The target is galactosyldiacylglycerol synthase from Verrucomicrobiota.

Target sequence: MKTIPVLSAGFGEGHNAAARAVVEAFNRLHYGEYQAEFQDLFLNAYGEKKFRGQRELYINTANRWPLLWGVAYHALDRLPVVQAALPFLGPVARQYKDVAYTNVPPLVVSTYPLYSHFHRRLWRHNDVRRPRIITVVTDSISVNRAWHSAFSDWYIAPNQATADIMIRQGVPAAQVRALGFPVSSRLRHAVAKSQGGRPKVLVMLNPGRSDAVALAKAIATLDVELTVTVGKDANFLQEVVRAVDGRARVIGWTDRLPELILESDLVLTKAGGATTHECVAAGVPLIFTQVIPGQEAGNARLVVEGGAGAYGLTPESARKAVKFALKDNGTVWKAWRAAMTALGDPLGADRVAELMIREIQLLGERRSAIR

Starting minibinder sequence: NDDLDAAISALKEAKKEVAAFYAEHGKSLKKHAKEWGTEDDPGMKKLMKDSEDEEKVKQKILDDFIKELEDEKKKLS

In silico complex, binder last:
């Protein structure tokens, strides 16, 4: 079984989630000699303990930020990534060389901006042995130029608005495909929505938020069918159960979040990359209850400026936003739902996998023609 | 030395793009707050403040990097 590397980095923007969705879709759809394999090259290069420490420093404070990660995260799209960061990225570059140069695959897929820069260093553009490279962009609206300042054979955008930005930034339109953000294939399964019943609202709570219980209580005052997820914290679970006082279904940890999203008419959540794109793919409007600075701003902006959601950043403003979405027989909600079709595609992972399969078929045809 | 000049120039350009990103985000938040009547909402005010603070942090990182590269350039003179 030959391997197609699907490369990512776990820096919290849905990179790993997109990569895993592509791997699942390819391995389900491809019946040939190749298997897609997920790899986090930062984790491989530095080990889990050291990688976790660098990630935590990056997240916690810029003044404690290693020189490399500050430059890499926001400024890399304006620099040759390798030149400024080389002293700190040697181990990652060696990992990339192992997967893309030492054992030459026909194709590399990247869900992280850095890897096309290593590819450019290893391969001349017109080398007939060069692996094809597909870059799957996980940024929305605010596309970091590092995604495309090196070379890729294909650039996959999560939606047309993002593709248009990349084209304005200089990417040839012929190389850009707006296929959707890769999400779990479980989001393809249709769930009949209730007609004439109470609206189904999903609230995904973050226990680190001081007013999380007040948020659940505020939404529980509305005439909606409320489901609240709280994660693994058993004490927080019990606090929320008491606070909603039988007016909501409260769920602890679950691995069935895609199904909950599909069952819902409206989702209230923080603007996480994976969750935002799952709701977009499912066509379920969003109210953002929290936006962590940085990349989450782009996720929230995509939905809100796309006309598919709103901010509800306090318990009261979230309650007000739900009421406004659902008033007048859901007039605002219907407009938000219609707008979602322009923002995403539930088949994004499958469409990327189909492109991968086509690239492999074209290579096989070229080899047969030479014979 | 030419590589240091290129890196310094690229970091200065990155500062402009960081500023542009947070300016556009601020415009988006202000537009939403006006449309929804949430200009005085504590959550919206906090989000705007957090966005401004995040820009300041990123600008300082870039300034520190530029200074390090400028110092390295002086050693090579």
């Amino acid at each position: 079984m030959k391997t197609i590397p699907v490369l990512s980095a776990g820096f919290g923007e849905g990179h790993n989630a997109a990569a895993r969705a592509v791997v699942e879709a390819f391995n389900r759809l491809h019946y040939g000699e190749y298997q897609a394999e997920f790899q986090d090259l930062f984790l491989n290069a530095y080990g889990e303990k050291k990688f976790r420490g660098q990630r935590e420093l990056y997240i916690n404070t810029a003044n404690r930020w290693p020189l490399l990660w500050g430059v890499a995260y926001h400024a890399l799209d304006r620099l040759p990534v390798v030149q400024a960061a080389l002293p700190f990225l040697g181990p990652v570059a060696r990992q990339y060389k192992d997967v893309a140069y030492t054992n030459v695959p026909p194709l590399v897929v990247s869900t992280y901006p850095l890897y096309s820069h290593f590819h450019r260093r290893l391969w001349r553009h017109n080398d007939v042995r060069r692996p094809r490279i597909i870059t799957v962009v996980t940024d929305s609206i605010s596309v970091n130029r590092a995604w495309h300042s090196a070379f890729s054979d294909w650039y996959i955008a999560p939606n047309q608005a993002t593709a248009d930005i990349m084209i304005r930034q200089g990417v040839p339109a012929a190389q850009v495909r707006a296929l959707g953000f890769p999400v779990s294939s479980r989001l393809r399964h249709a769930v009949a929505k209730s007609q004439g019943g109470r609206p189904k609202v999903l609230v995904m709570l973050n226990p680190g938020r001081s007013d999380a219980v007040a948020l659940a209580k505020a939404i529980a005052t509305l005439d909606v069918e409320l489901t609240v997820t709280v994660g693994k914290d058993a004490n927080f679970l019990q606090e929320v159960v008491r606070a909603v006082d039988g007016r909501a279904r409260v769920i602890g940890w679950t691995d069935r979040l895609p199904e909950l999203i599909l069952e819902s008419d409206l989702v209230l959540t923080k603007a996480g990359g994976a969750t935002t794109h799952e709701c977009v793919a499912a066509g379920v409007p969003l109210i953002f209850t929290q936006v962590i600075p940085g990349q989450e701003a782009g996720n929230a902006r995509l939905v809100v400026e796309g006309g598919a959601g709103a901010y509800g950043l306090t318990p009261e403003s979230a309650r007000k936003a739900v009421k406004f979405a659902l008033k007048d027989n859901g007039t605002v909600w219907k407009a938000w739902r219609a707008a979602m079709t322009a923002l995403g595609d539930p088949l994004g992972a499958d469409r990327v996998a189909e492109l991968m399969i086509r690239e492999i078929q074209l290579l096989g045809e070229r080899r047969s023609a030479i014979r | 030395n030419d590589d240091l000049d290129a890196a310094i120039s690229a970091l200065k350009e990155a500062k402009k793009e960081v500023a542009a990103f947070y300016a556009e985000h601020g415009k988006s938040l202000k537009k939403h707050a006006k449309e929804w009547g949430t200009e005085d909402d504590p959550g919206m005010k906090k989000l705007m403040k957090d966005s401004e603070d995040e820009e300041k942090v990123k600008q300082k990182i870039l300034d520190d990097f530029i200074k390090e590269l400028e110092d390295e350039k002086k050693k090579l003179s």

All structures and effects on binding described here are computational predictions, not measurements.

## Variant 1: H25G, L47T, D50Y

Together, the binder substitutions H25G, L47T and D50Y are predicted to be severely damaging. In the starting binder, which remains the working design, first-helix H25 rests against target A297. On the second helix, L47 meets target V291, Y311 and L313, while D50 grazes target P293. The variant cannot be placed reliably. Lost nonpolar contact and a glycine-weakened helix are plausible causes, but the effects cannot be separated.

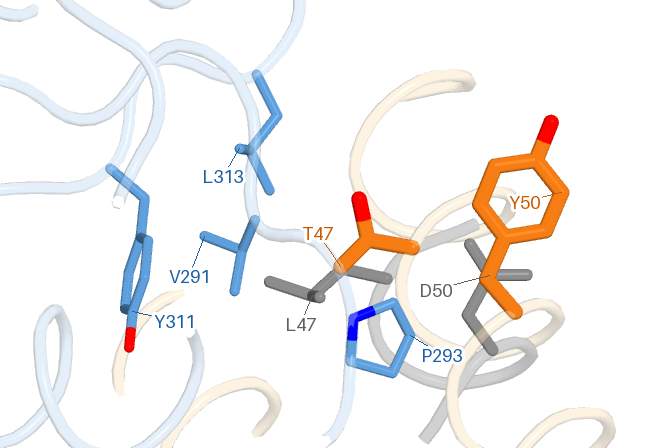
L47T and D50Y near target V291, P293, Y311 and L313, with old side chains gray, new ones orange and target residues blue. In every panel, a dashed line is a polar contact in that particular model; a bond that most other predictions lack is treated as absent in the text.

## Variant 2: L47A, K58F, F65L

Combining L47A, K58F and F65L on the second helix is also predicted to be highly damaging. Alanine shortens the side chain facing target V291, Y311 and L313, and phenylalanine cannot reproduce the hydrogen bond from K58 to target H74. Binder F65 has no consistent partner to lose. No dependable binding geometry emerges to test these explanations.

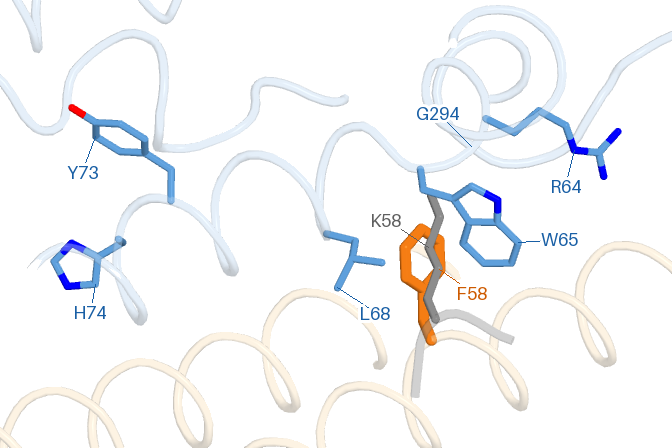
K58F with target R64, W65, L68, Y73, H74 and G294.

## Variant 3: H25F, H32Y, K58M, F65M

The prediction for H25F, H32Y, K58M and F65M is strongly damaging. Binder H32, on the first helix, lies against target V304, A310 and Y311 and hydrogen-bonds to the Y311 backbone. Larger rings or the loss of lysine might disturb the fit, but without a credible complex no single substitution can be blamed.

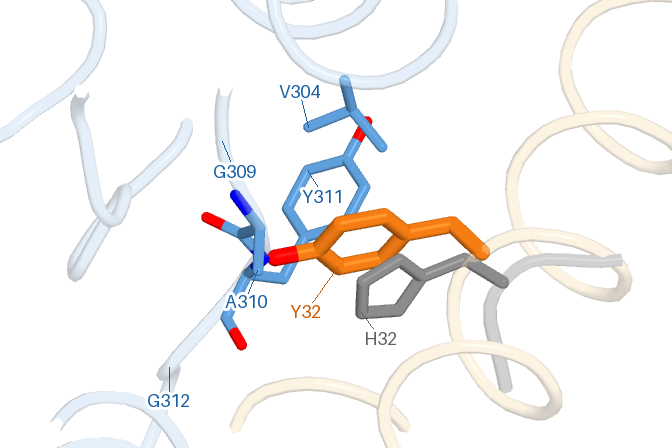
H32Y, superimposed on the working design's pose, with target V304, A310 and Y311.

## Variant 4: A14I, E17K, F65L

A14I, E17K and F65L are jointly predicted to be very damaging. On the working design's first helix, A14 touches target A75 and R78, and E17 forms salt bridges with target R78 and R145. Reversing that charge probably turns attraction into repulsion, despite the nearby target D77. The variant's placement is uncertain, and the other substitutions may contribute.

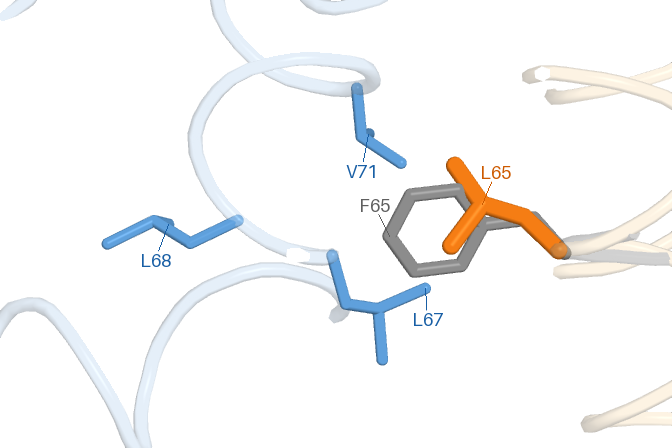
F65L, overlaid on the working design's pose, with target L67, L68 and V71.

## Variant 5: E24D

E24D, on the first helix, is predicted to be damaging. Aspartate preserves the salt bridge with target R301, but binder H25 loses its contact with target A297, and binder H32 its hydrogen bond to the target Y311 backbone. The shorter acid may keep its ion pair at the expense of neighbouring contacts.

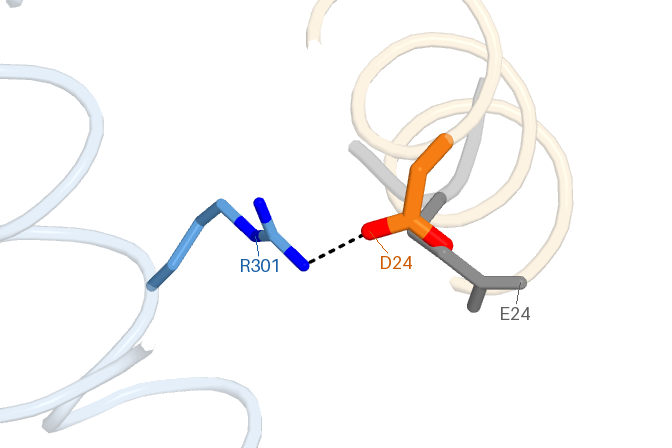
E24D beside target R301.

## Variant 6: A10S

A10S is predicted to be tolerated, with essentially no net change. The first-helix alanine only brushes target R78, whereas serine hydrogen-bonds to the backbone of target P80. Binder L11 gains contact with target V81, while binder K58 loses its hydrogen bond to target H74. Gains and losses may cancel, and the substitution is not kept.

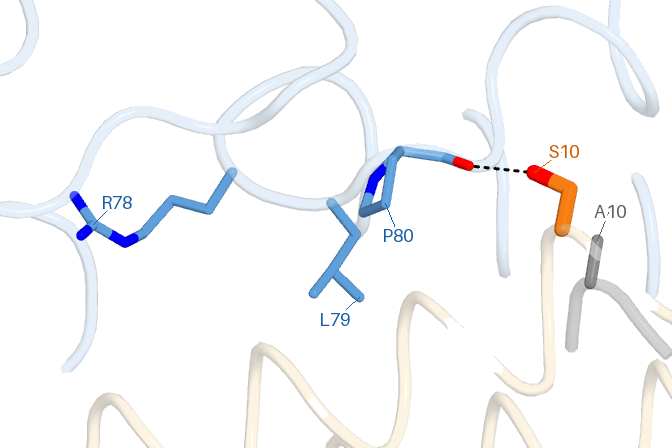
A10S with target R78, L79 and P80.

## Variant 7: H32F

H32F is predicted to be advantageous and enters the working design. Phenylalanine still covers target V304, A310 and Y311 but gives up the backbone hydrogen bond, suggesting that this largely hydrophobic patch prefers a nonpolar ring.

The binder also shifts, so the benefit need not be local. Its F21 and Y22 reach target G294, and its F65 reaches target L68, while its L47 leaves target Y311 and its K58 leaves target H74.

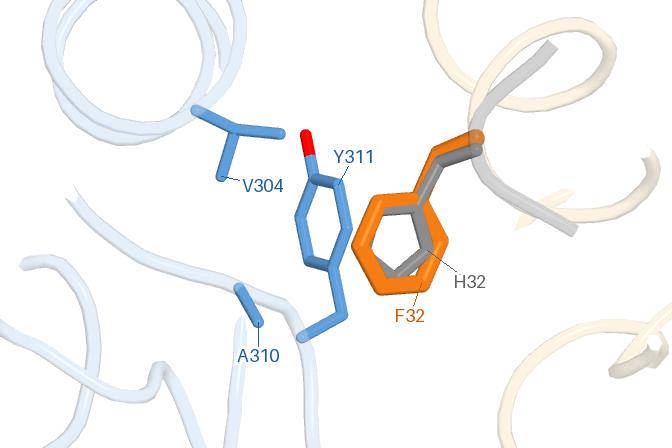
H32F with target V304, A310 and Y311.

## Variant 8: A14W

In the new working design, A14W is predicted to be damaging. Alanine now sits against target P80, whereas tryptophan meets target L67 in a displaced complex. Binder F21 and Y22 lose target G294, and binder S28 trades packing against target R301 for E305. Binder L47 regains target Y311 and binder E54 hydrogen-bonds to the target G294 backbone, apparently too little compensation for accommodating the bulky ring.

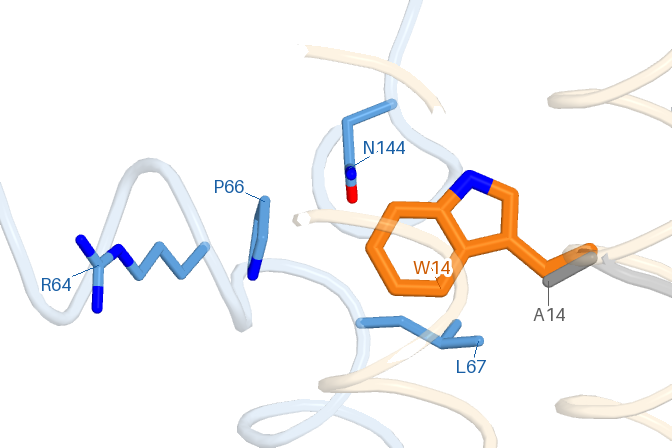
A14W with target R64, P66, L67 and N144, the previous binder superimposed on the new pose.

## Variant 9: D50I

D50I alone is predicted to be severely damaging. Isoleucine makes fuller contact with target P293 than aspartate does, yet the binder moves much as with A14W. Its F21 and Y22 separate from target G294 and its S28 from target R301, while its L47 and E54 make the same gains. A closer local fit may cost contacts elsewhere, although these changes do not explain the larger penalty.

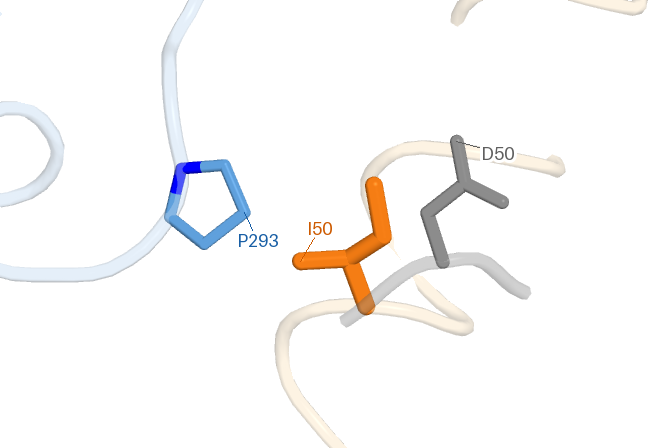
D50I beside target P293.

## Variant 10: A7G, F32L, L47V, L69H

A strongly damaging effect is predicted for A7G, F32L, L47V and L69H. In the working design, first-helix A7 skims target A84 and second-helix L69 touches target W65. F32L removes the ring facing target V304, A310 and Y311, and L47V shortens the reach toward target V291 and L313. Poorer hydrophobic coverage is a reasonable inference, though no trustworthy arrangement is found.

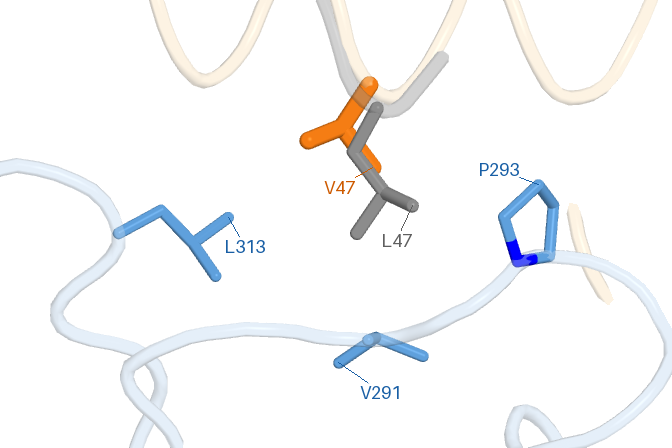
L47V, mapped onto the working design's pose, with target V291, P293 and L313.

## Variant 11: A10I, F21K, K58Q

A10I, F21K and K58Q are predicted to be advantageous as a set, and all are carried forward. Binder A10 has only a glancing contact with target A84, whereas isoleucine engages the nonpolar target L67 and V71. At position 21, phenylalanine touches target R78, G294 and A297; lysine lies along target S142 and G294 and hydrogen-bonds to the G294 backbone. A flexible chain ending in a donor may suit this loop.

Binder Q58 meets target W65, where K58 had no stable partner. The binder repositions and its I61 loses target V71. The individual contributions remain unresolved.

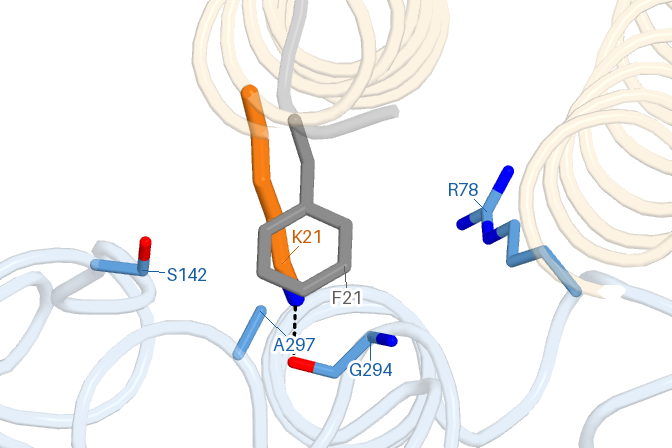
F21K with target R78, S142, G294 and A297.

## Variant 12: L11F

L11F is predicted to be tolerated but neutral, and is not adopted. The first-helix leucine has no persistent target contact, while phenylalanine reaches target L68. An added hydrophobic contact thus need not improve predicted binding.

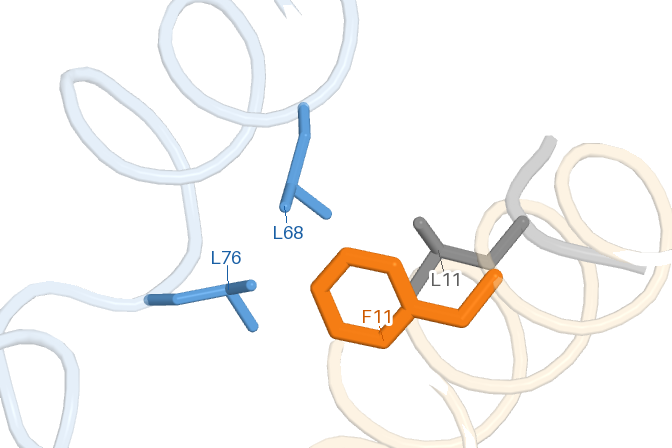
L11F with target L68 and L76.

## Variant 13: A7G, Y22F, H25F, L62N

The combination of A7G, Y22F, H25F and L62N is predicted to be advantageous and becomes the working design. Binder F25 keeps histidine's contact with target A297 and adds target R301, whose long side chain can offer a surface to a ring. Binder F22 retains target G294 without the hydroxyl, and binder S28 gains packing against target E305. A7G gives up a marginal contact with target V71, and second-helix L62N releases target W65.

H25F is a plausible contributor but is never tested alone. Both it and A7G also appear in damaging variants, so a group's outcome says little about each member.

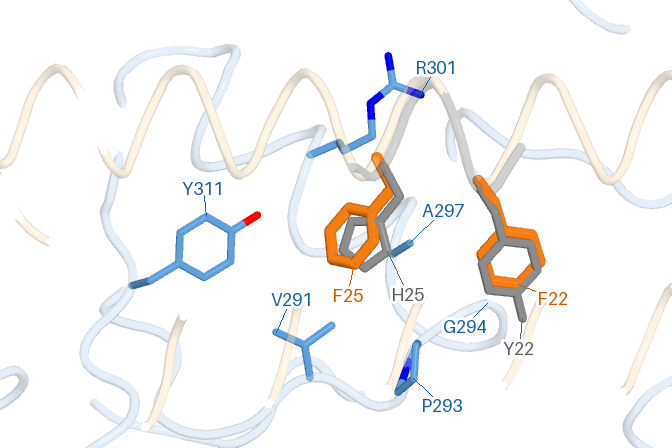
H25F and Y22F with target residues including G294, A297 and R301.

## Variant 14: L29Q, L47V, E72D, L76K

L29Q, L47V, E72D and L76K together are predicted to be highly damaging and are discarded. In the working design, first-helix L29 contacts target Y311. On the second helix, L47 meets target V291 and L313, E72 touches target L79, and L76 has no regular partner. The variant yields no reliable complex. Making one leucine polar and shortening another may undermine the hydrophobic interface.

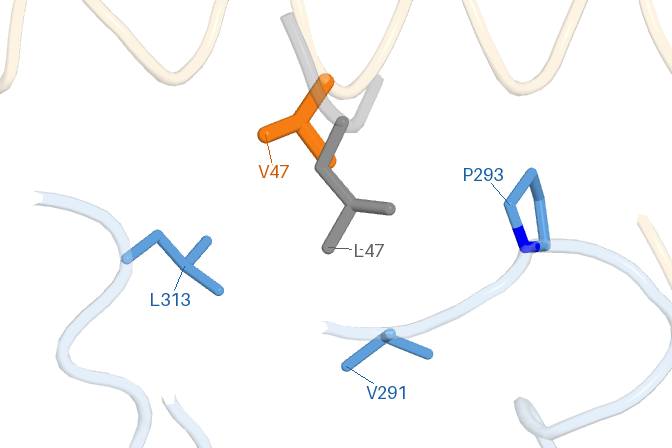
L47V, placed on the working design's pose, with target V291, P293 and L313.

## The resulting design

The best design is variant 13, which carries A7G, A10I, F21K, Y22F, H25F, H32F, K58Q and L62N. Its interface is modelled with confidence, and its predicted binding is far better than that of the starting binder.

Final sequence: NDDLDAGISILKEAKKEVAAKFAEFGKSLKKFAKEWGTEDDPGMKKLMKDSEDEEKVQQKINDDFIKELEDEKKKLS

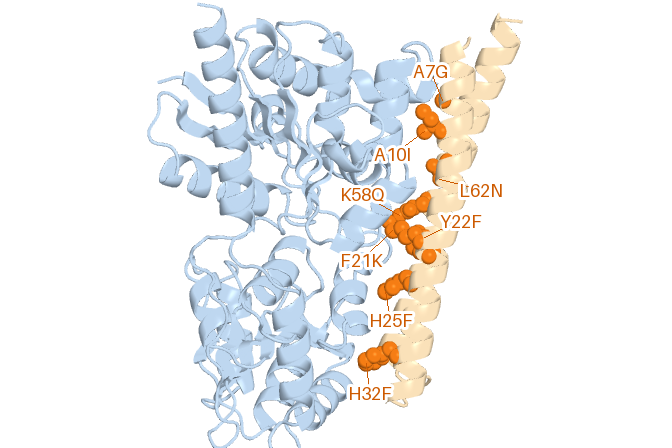
The final complex, with the target pale blue, the binder pale orange and side chains that differ from the start as orange spheres.

## What the target wants

The predictions favor hydrophobic coverage around the target strand bearing A310 and Y311. Phenylalanine at binder position 32 has the clearest support, being advantageous alone. Binder L29, M44 and L47 extend the coverage across target Y311, L313 and V291. Binder W36 meets target A310, A321, F324 and W336, and binder D41 hydrogen-bonds to target T314, although neither is varied.

Around target G294, A297 and R301, the favored binder has lysine at 21 and phenylalanines at 22 and 25, supported only in combinations, and glutamate rather than aspartate at 24. Nonpolar binder I10 and F65 cover the target surface around L67, L68 and V71. Binder E17 and E54 pair with target R145 and R64, respectively, and binder S28 hydrogen-bonds to target E305.

The predictions disfavor tryptophan at binder position 14 and isoleucine at 50, both of which shift the first helix's contacts away from target G294. Shortening binder L47, replacing F65, making L29 polar and reversing the charge of E17 are also best avoided, though that evidence comes entirely from combined substitutions.